Nanobody mutations at the surface of Cmr5

The target is the CRISPR type III-B/RAMP module-associated protein Cmr5 from Pseudomonadota: MQTLQQLRAKHALQKVQELVPLREGDKHKARASELPFMIHANGLGQAAAFFRSKDKDGYPEVYAVLDSWLRSEGRPFSGKPDLLTAITTCDMHTYRLAQAEAMHYMDWVKKFAKAYL

The starting nanobody, numbered sequentially along the chain, is: QVQLVESGGGLVQAGGSLRLSCAASGRTDDIDTMAWFRQAPGKEREFVAAVGRGGNTNYADSVKGRFTISRDNAKNTVFLQMNSLKPEDTAVYYCAARNFISRRLSEDYFQYWGQGTQVTVSS

Predicted structure:
């Protein structure tokens, strides 16, 4: 049995390593730092929508990293078809849990992006 | 980790048909888009067809109407039905996949690649 911090780290490490073949490390590092900042400043919904609106420069890949965590088993959006649908249809309690979880998870993603990309 | 294994390649006469398969294994829950690319001798690898998790498809102009891509999400397998084959379809065909949504279909936007299967169309 592992702690939640260990599960976050394990998932984040795998997802960051899956970005290596794309050879866009500088852009992925920049987006991995930008996303948690935007979540803190503007909230999960606006940050996710902004990332989803972009079609290059690492935005789609880093959006997918967060999406994959929040929709995984045991996470706030487990079983939802995609991140933006989950965000726009959930209640306030679930939204707040997802936003807090996103911040905890993205801290690992940012650190691993700096270390491995 | 996602591993892709192609099969179904071979030699076929012009006008004939082949069906390629690509099986994905490993962490397949995250796969959004599966695609086929091909590389003829002395040429750059080019896009052939793609299918998303929701079933939306895209085709290169050179294969529209002749090739059909399909996907079995339960088996994490993508297929390419190639009909009315021409000698210019001769190439190594590569299966590719990615775990993010994008409208871009160039090879730079795919994370995982198979080793390829040879398709040869004789005159």
């Amino acid at each position: 049995m592992q702690t939640l911090q260990q599960l976050r780290a394990k998932h984040a490490l795998q997802k960051v390593q899956e970005l290596v073949p794309l050879r866009e490390g500088d852009k992925h590092k920049a987006r991995a730092s930008e996303l948690p900042f935007m979540i803190h400043a503007n909230g999960l919904g606006q940050a996710a929508a902004f990332f989803r609106s972009k079609d290059k420069d690492g935005y789609p890949e880093v959006y997918a990293v967060l999406d994959s965590w929040l929709r995984s088993e045991g996470r706030p959006f487990s079983g939802k078809p995609d991140l933006l649908t989950a965000i726009t249809t959930c209640d306030m309690h679930t939204y707040r849990l997802a936003q807090a979880e996103a911040m905890h998870y993205m801290d690992w993603v940012k650190k691993f992006a700096k270390a491995y990309l | 980790q996602v591993q892709l294994v192609e099969s179904g390649g071979g030699l076929v006469q012009a006008g004939g048909s082949l069906r390629l398969s690509c099986a994905a294994s490993g962490r397949t829950d995250d796969i959004d888009t599966m695609a086929w690319f091909r590389q003829a001798p002395g040429k750059e690898r080019e896009f052939v067809a793609a299918v998303g998790r929701g079933g939306n498809t895209n085709y290169a102009d050179s294969v529209k109407g002749r090739f059909t891509i399909s996907r079995d999400n339960a088996k994490n397998t993508v297929f390419l039905q190639m009909n009315s084959l021409k000698p210019e379809d001769t190439a190594v065909y590569y299966c590719a996949a990615r775990n993010f949504i994008s409208r871009r279909l160039s090879e730079d936007y795919f994370q995982y690649w198979g080793q390829g299967t040879q398709v040869t169309v004789s005159s």

All structures and binding effects here are model predictions, so experiments might show something different.

The starting design is the first baseline. Its CDR3 residue F100 packs against target L22, P60 and E61, while Y112 grazes target E18. What does F100→D/Y112→H do?

Result: The mutant is expected to be a much weaker binder, with no reliable bound structure. Aspartate probably suits this site poorly, removing a hydrophobic ring and bringing negative charge near target E61, though H112 may also contribute.

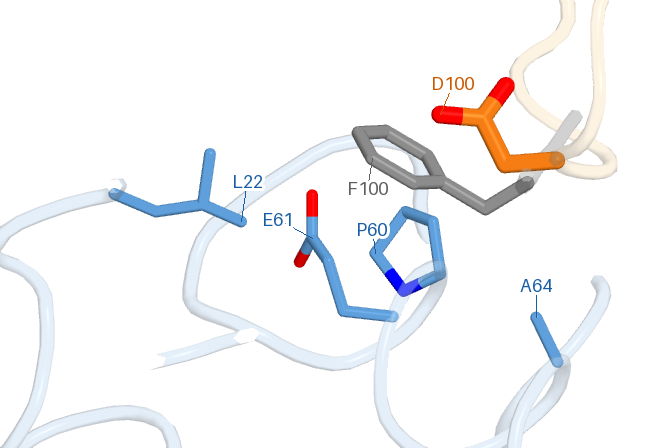
F100→D is shown with target L22, P60, E61 and A64, with the old side chain gray, the new one orange and target residues blue. The close-ups each come from a single predicted structure, whose polar contacts are dashed; the description keeps to bonds found in a majority of the models.

In CDR1, R27 hydrogen-bonds to and packs against target Q14. How does R27→Y/F100→K fare, again altering the ring beside target L22 and P60?

Result: It is predicted to be strongly deleterious, and its placement is uncertain. Lysine could complement target E61, but a flexible, charged chain may be a poor substitute for a flat nonpolar ring.

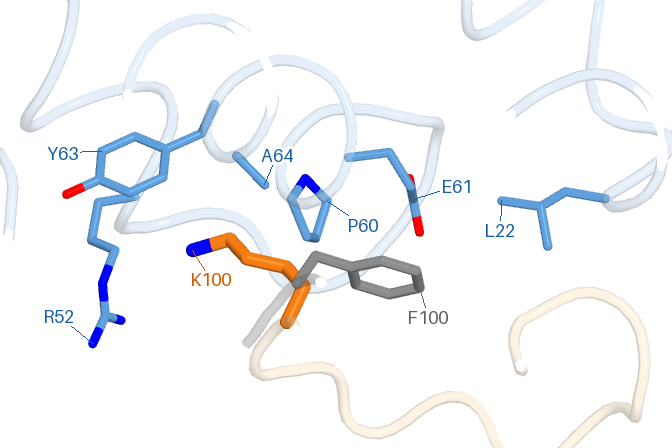
F100→K is shown with target L22, R52, P60, E61, Y63 and A64.

Binder Q111 hydrogen-bonds to the backbone of target E18 and rests against L22. What follows from R27→L/Q111→Y, which also changes the partner of target Q14?

Result: A much weaker binder is expected, without a dependable docking arrangement. Leucine cannot make a side-chain hydrogen bond, and tyrosine may not fit where glutamine does. Either could be responsible.

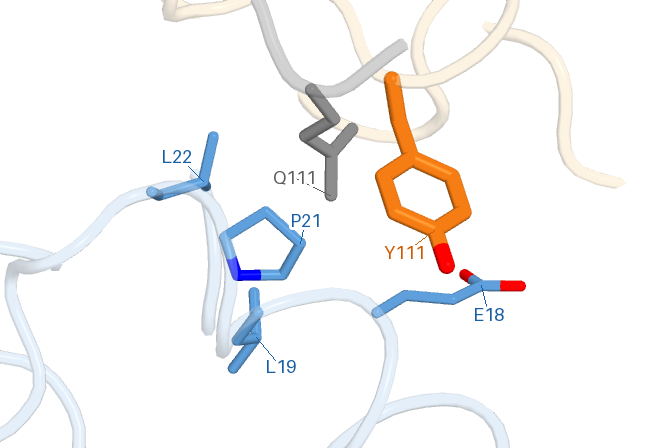
Q111→Y appears beside target E18, L19, P21 and L22.

Binder I101 packs against target R52, and binder S102 hydrogen-bonds to target D55. What is the effect of I101→F/S102→H?

Result: The pair is predicted to be highly deleterious, leaving the binding geometry unresolved. Adjacent rings may crowd this stretch of CDR3 and disturb the short reach to target D55.

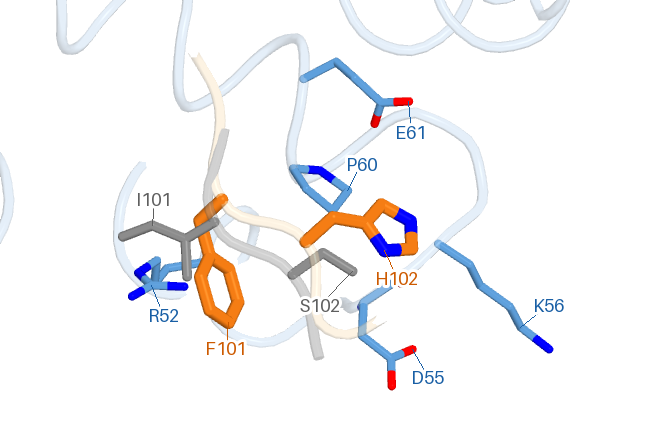
I101→F and S102→H are drawn with target R52, D55, K56, P60 and E61.

Binder N99 hydrogen-bonds to target E18, and I101 lies against target R52. How does N99→Y/I101→D compare with the baseline?

Result: This mutant is expected to be a stronger binder and becomes the baseline. Y99 hydrogen-bonds to the backbone of target K15 and packs against K15, E18, L19, A64 and V65. D101 keeps the packing on target R52 and adds a salt bridge, while binder D30 no longer sits close to the like-charged target E18. Broader packing and better charge pairing plausibly both help, but their shares cannot be separated.

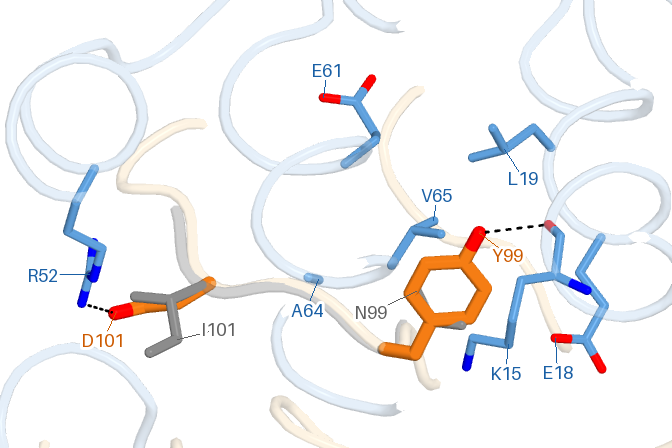
N99→Y and I101→D are shown among target K15, E18, L19, R52, E61, A64 and V65.

Binder D30 forms a salt bridge with target K15, which Y99 also contacts as it lies across the target helices. What happens with D30→Q/Y99→R?

Result: The change is predicted to be strongly deleterious, and no trustworthy complex emerges. Glutamine gives up the charge pair, while arginine brings positive charge toward target K15 and a largely nonpolar patch. Both are plausible costs.

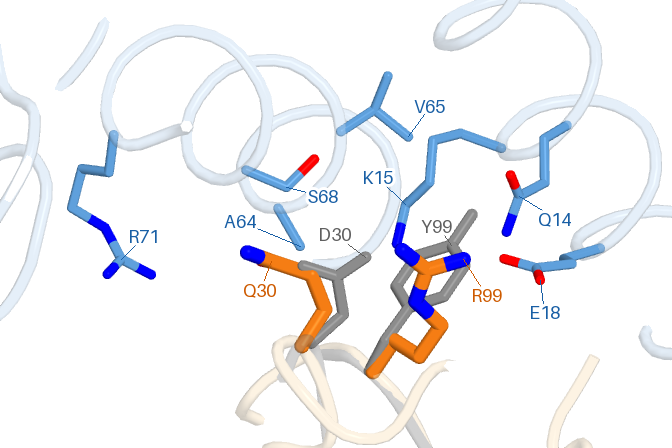
Y99→R and D30→Q, overlaid on the baseline pose, are shown with target Q14, K15, E18, A64, V65, S68 and R71.

Binder R27 packs and hydrogen-bonds with target Q14, whereas D29 has no lasting target contact. What does R27→Q/D29→S do?

Result: The pair is predicted to be beneficial and is carried into the baseline. Q27 retains the hydrogen bond without the packing, and S29 has no steady partner. The contacts alone do not explain the gain, though removing a positive charge near target K15 may help.

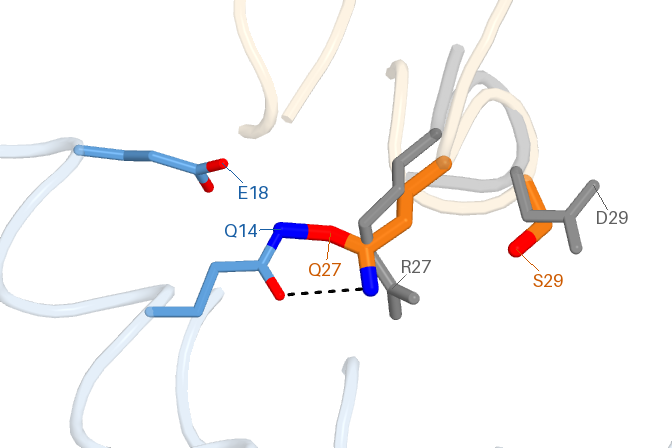
R27→Q and D29→S appear with target Q14 and E18.

In this baseline, binder R104 packs against target K56, and Y112 both packs against and hydrogen-bonds to target E18. How does R104→P/Y112→A fare?

Result: It is expected to be a far weaker binder, with no well-defined position on the target. Proline may distort CDR3, and alanine lacks the ring and hydroxyl that engage target E18.

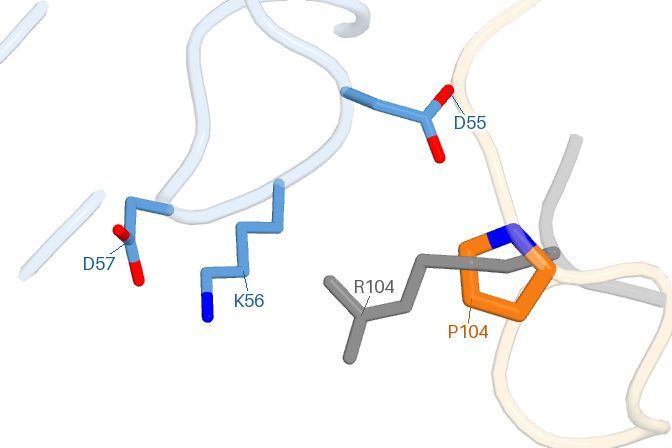
R104→P, overlaid on the baseline pose, is drawn with target D55, K56 and D57.

In CDR2, binder R53 sits near the like-charged target R71, while binder D108 in CDR3 just brushes target L22. What comes of R53→Y/D108→Y?

Result: The mutant is expected to be a weaker binder. Y53 finds no steady contact, and Y108 still only brushes target L22. The like-charge pairing disappears, so the contacts leave the decline unexplained. An effect on the nanobody's own loops is possible.

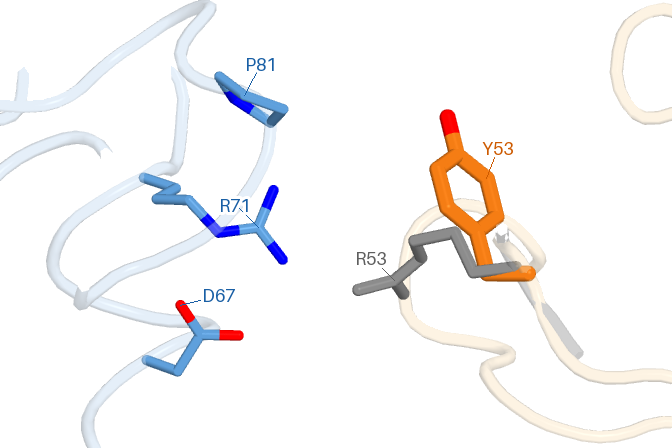
R53→Y is shown with target D67, R71 and P81.

Binder Q27 hydrogen-bonds to target Q14, and Y99 covers the patch around target L19, A64 and V65. What is the effect of restoring the starting residues with Q27→R/Y99→N?

Result: The reversion is predicted to be strongly deleterious. R27 keeps the Q14 hydrogen bond but lies near the positive target K15, and N99 only skims target K15, E18 and A64. Lost aromatic packing is a likely cause, perhaps compounded by repulsion.

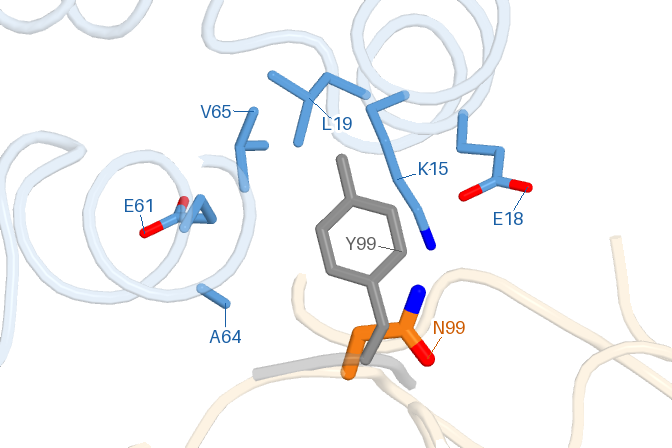
Y99→N is drawn with target K15, E18, L19, E61, A64 and V65.

Binder S29 has no steady target partner, while Y99 packs across the helices and bonds to the target K15 backbone. What does S29→D/Y99→G do?

Result: A much weaker binder is expected. D29 makes only glancing contact with target R71, as G99 does with target A64. Glycine leaves the patch uncovered, which probably accounts for much of the loss, although D29 is not tested alone.

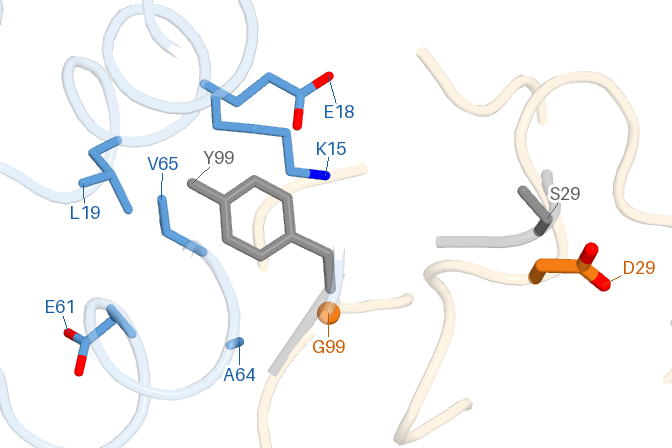
Y99→G and S29→D are shown with target K15, E18, L19, E61, A64 and V65.

Binder F100 rests on target L22, P60 and E61, and D101 makes a salt bridge with target R52. How does F100→G/D101→N compare?

Result: This combination is predicted to be highly deleterious, and the bound arrangement is unreliable. Removing the ring and neutralizing the aspartate likely undermines neighboring points of attachment together.

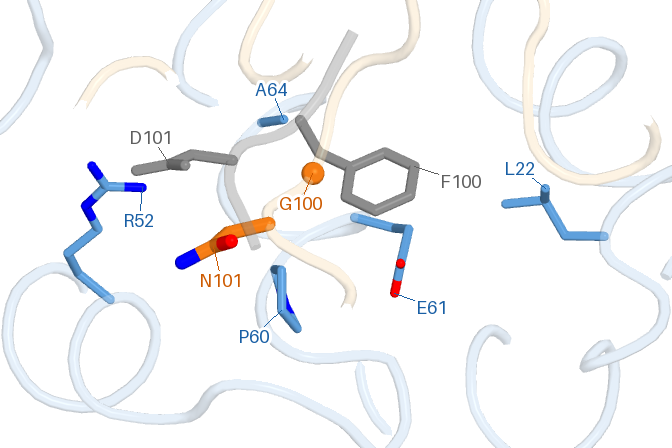
F100→G and D101→N appear with target L22, R52, P60, E61 and A64.

With binder F100 against target L22, P60 and E61, and S102 bonded to target D55, what follows from F100→V/S102→F?

Result: The mutant is expected to be a far weaker binder and cannot be placed with confidence. Valine is hydrophobic but may be too short for the patch, while phenylalanine at 102 trades a hydrogen-bonding hydroxyl for bulk beside a charged residue.

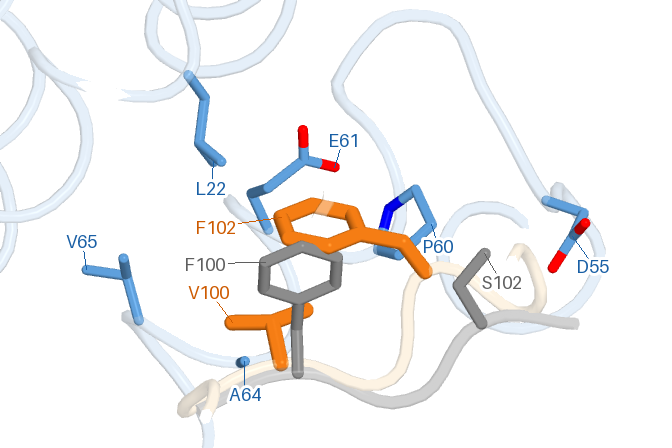
F100→V and S102→F, overlaid on the baseline pose, are shown with target L22, D55, P60, E61, A64 and V65.

Binder R103 packs against target D55 and hydrogen-bonds to it through its own backbone. What happens with F100→V/R103→H, which also alters the contact with target L22, P60 and E61?

Result: It is predicted to be strongly deleterious, with no convincing complex. Valine is common to this mutant and the previous one, which casts suspicion on it. Histidine, shorter than arginine and mostly uncharged, could also suit target D55 less well.

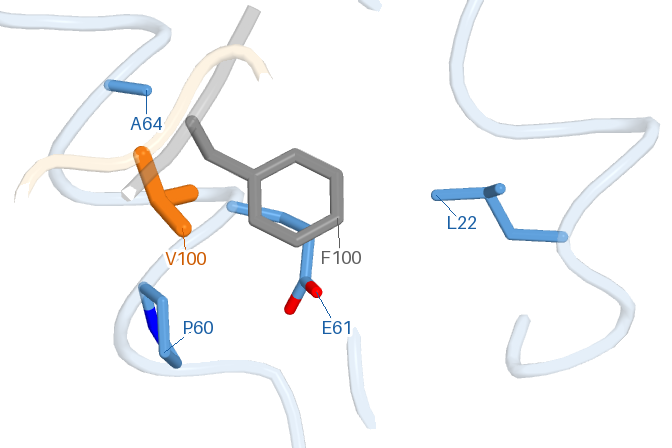
F100→V is drawn with target L22, P60, E61 and A64.

Binder F100 and Q111 both pack against target L22, and Q111 also bonds to the target E18 backbone. What does F100→M/Q111→S do?

Result: A much weaker binder is expected, its orientation uncertain. Methionine offers hydrophobic bulk without a rigid flat face, and serine probably cannot reach as far as glutamine. Target L22 may thus lose packing from both residues.

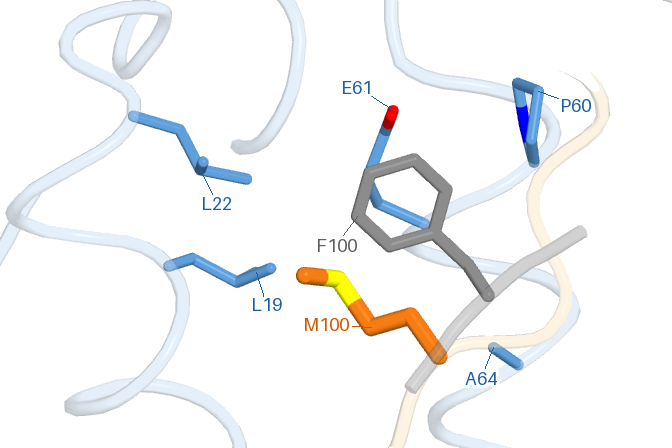
F100→M appears with target L19, L22, P60, E61 and A64.

Binder G54 in CDR2 has no steady target contact, while R103 packs against target D55 and makes a backbone hydrogen bond to it. How does G54→R/R103→K fare?

Result: The mutant is expected to be a stronger binder and becomes the baseline. R54 forms a salt bridge with target D82, and K103 preserves both kinds of contact with target D55. The added charge pair is a plausible explanation, though neither mutation is tested separately.

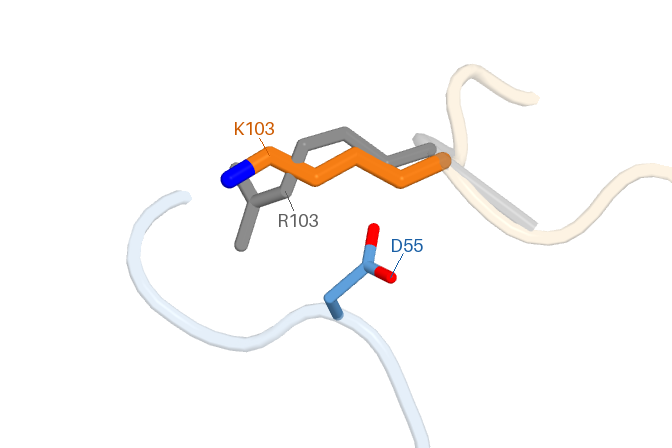
R103→K is shown beside target D55.

Binder Y99 lies across target K15, E18, L19, A64 and V65, whereas F110 only grazes target L22. What is the effect of Y99→K/F110→T?

Result: The pair is predicted to be highly deleterious and yields no reliable bound structure. Lysine, like arginine, replaces the ring with a positive charge near target K15. F110 may also help support CDR3 from within the nanobody.

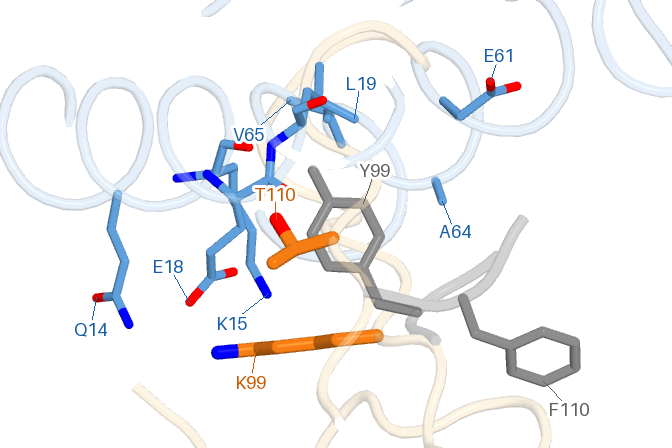
Y99→K and F110→T, overlaid on the baseline pose, are drawn with target Q14, K15, E18, L19, E61, A64 and V65.

The best design overall carries R27→Q/D29→S/G54→R/N99→Y/I101→D/R103→K. It is expected to be a much stronger binder than the start, and its interface is modelled with confidence.

Its sequence is: QVQLVESGGGLVQAGGSLRLSCAASGQTSDIDTMAWFRQAPGKEREFVAAVGRRGNTNYADSVKGRFTISRDNAKNTVFLQMNSLKPEDTAVYYCAARYFDSKRLSEDYFQYWGQGTQVTVSS

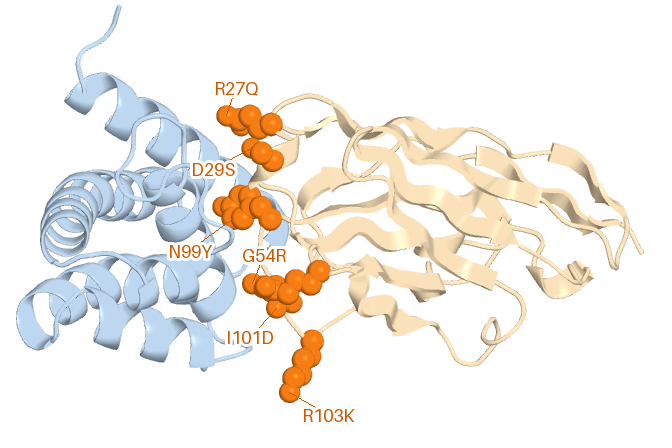
The whole final complex is shown with the target pale blue, the binder pale orange and side chains that differ from the start as orange spheres.

For Cmr5, the predictions favor adjacent aromatic residues in CDR3: Y99 over target K15, E18, L19, A64 and V65, and F100 against target L22, P60 and E61. Every mutant that replaces either ring is predicted to bind much more weakly, although each also carries a second mutation.

Around that core, they favor complementary charges, with binder D30 facing target K15, binder D101 facing target R52 and binder R54 facing target D82. Target D55 is met by a small hydrogen-bonding serine at 102 and by lysine or arginine at 103, while binder R104 rests on target K56. Neutral, polar Q27 suits target Q14, and binder Q111 and Y112 hold target E18, with Q111 also covering L22.

The predictions argue against small, charged or flexible replacements for the rings at 99 and 100. More tentatively, they disfavor bulky rings at 102, proline at 104, shortening 112, and exchanging Q111 for either a small residue or an aromatic one.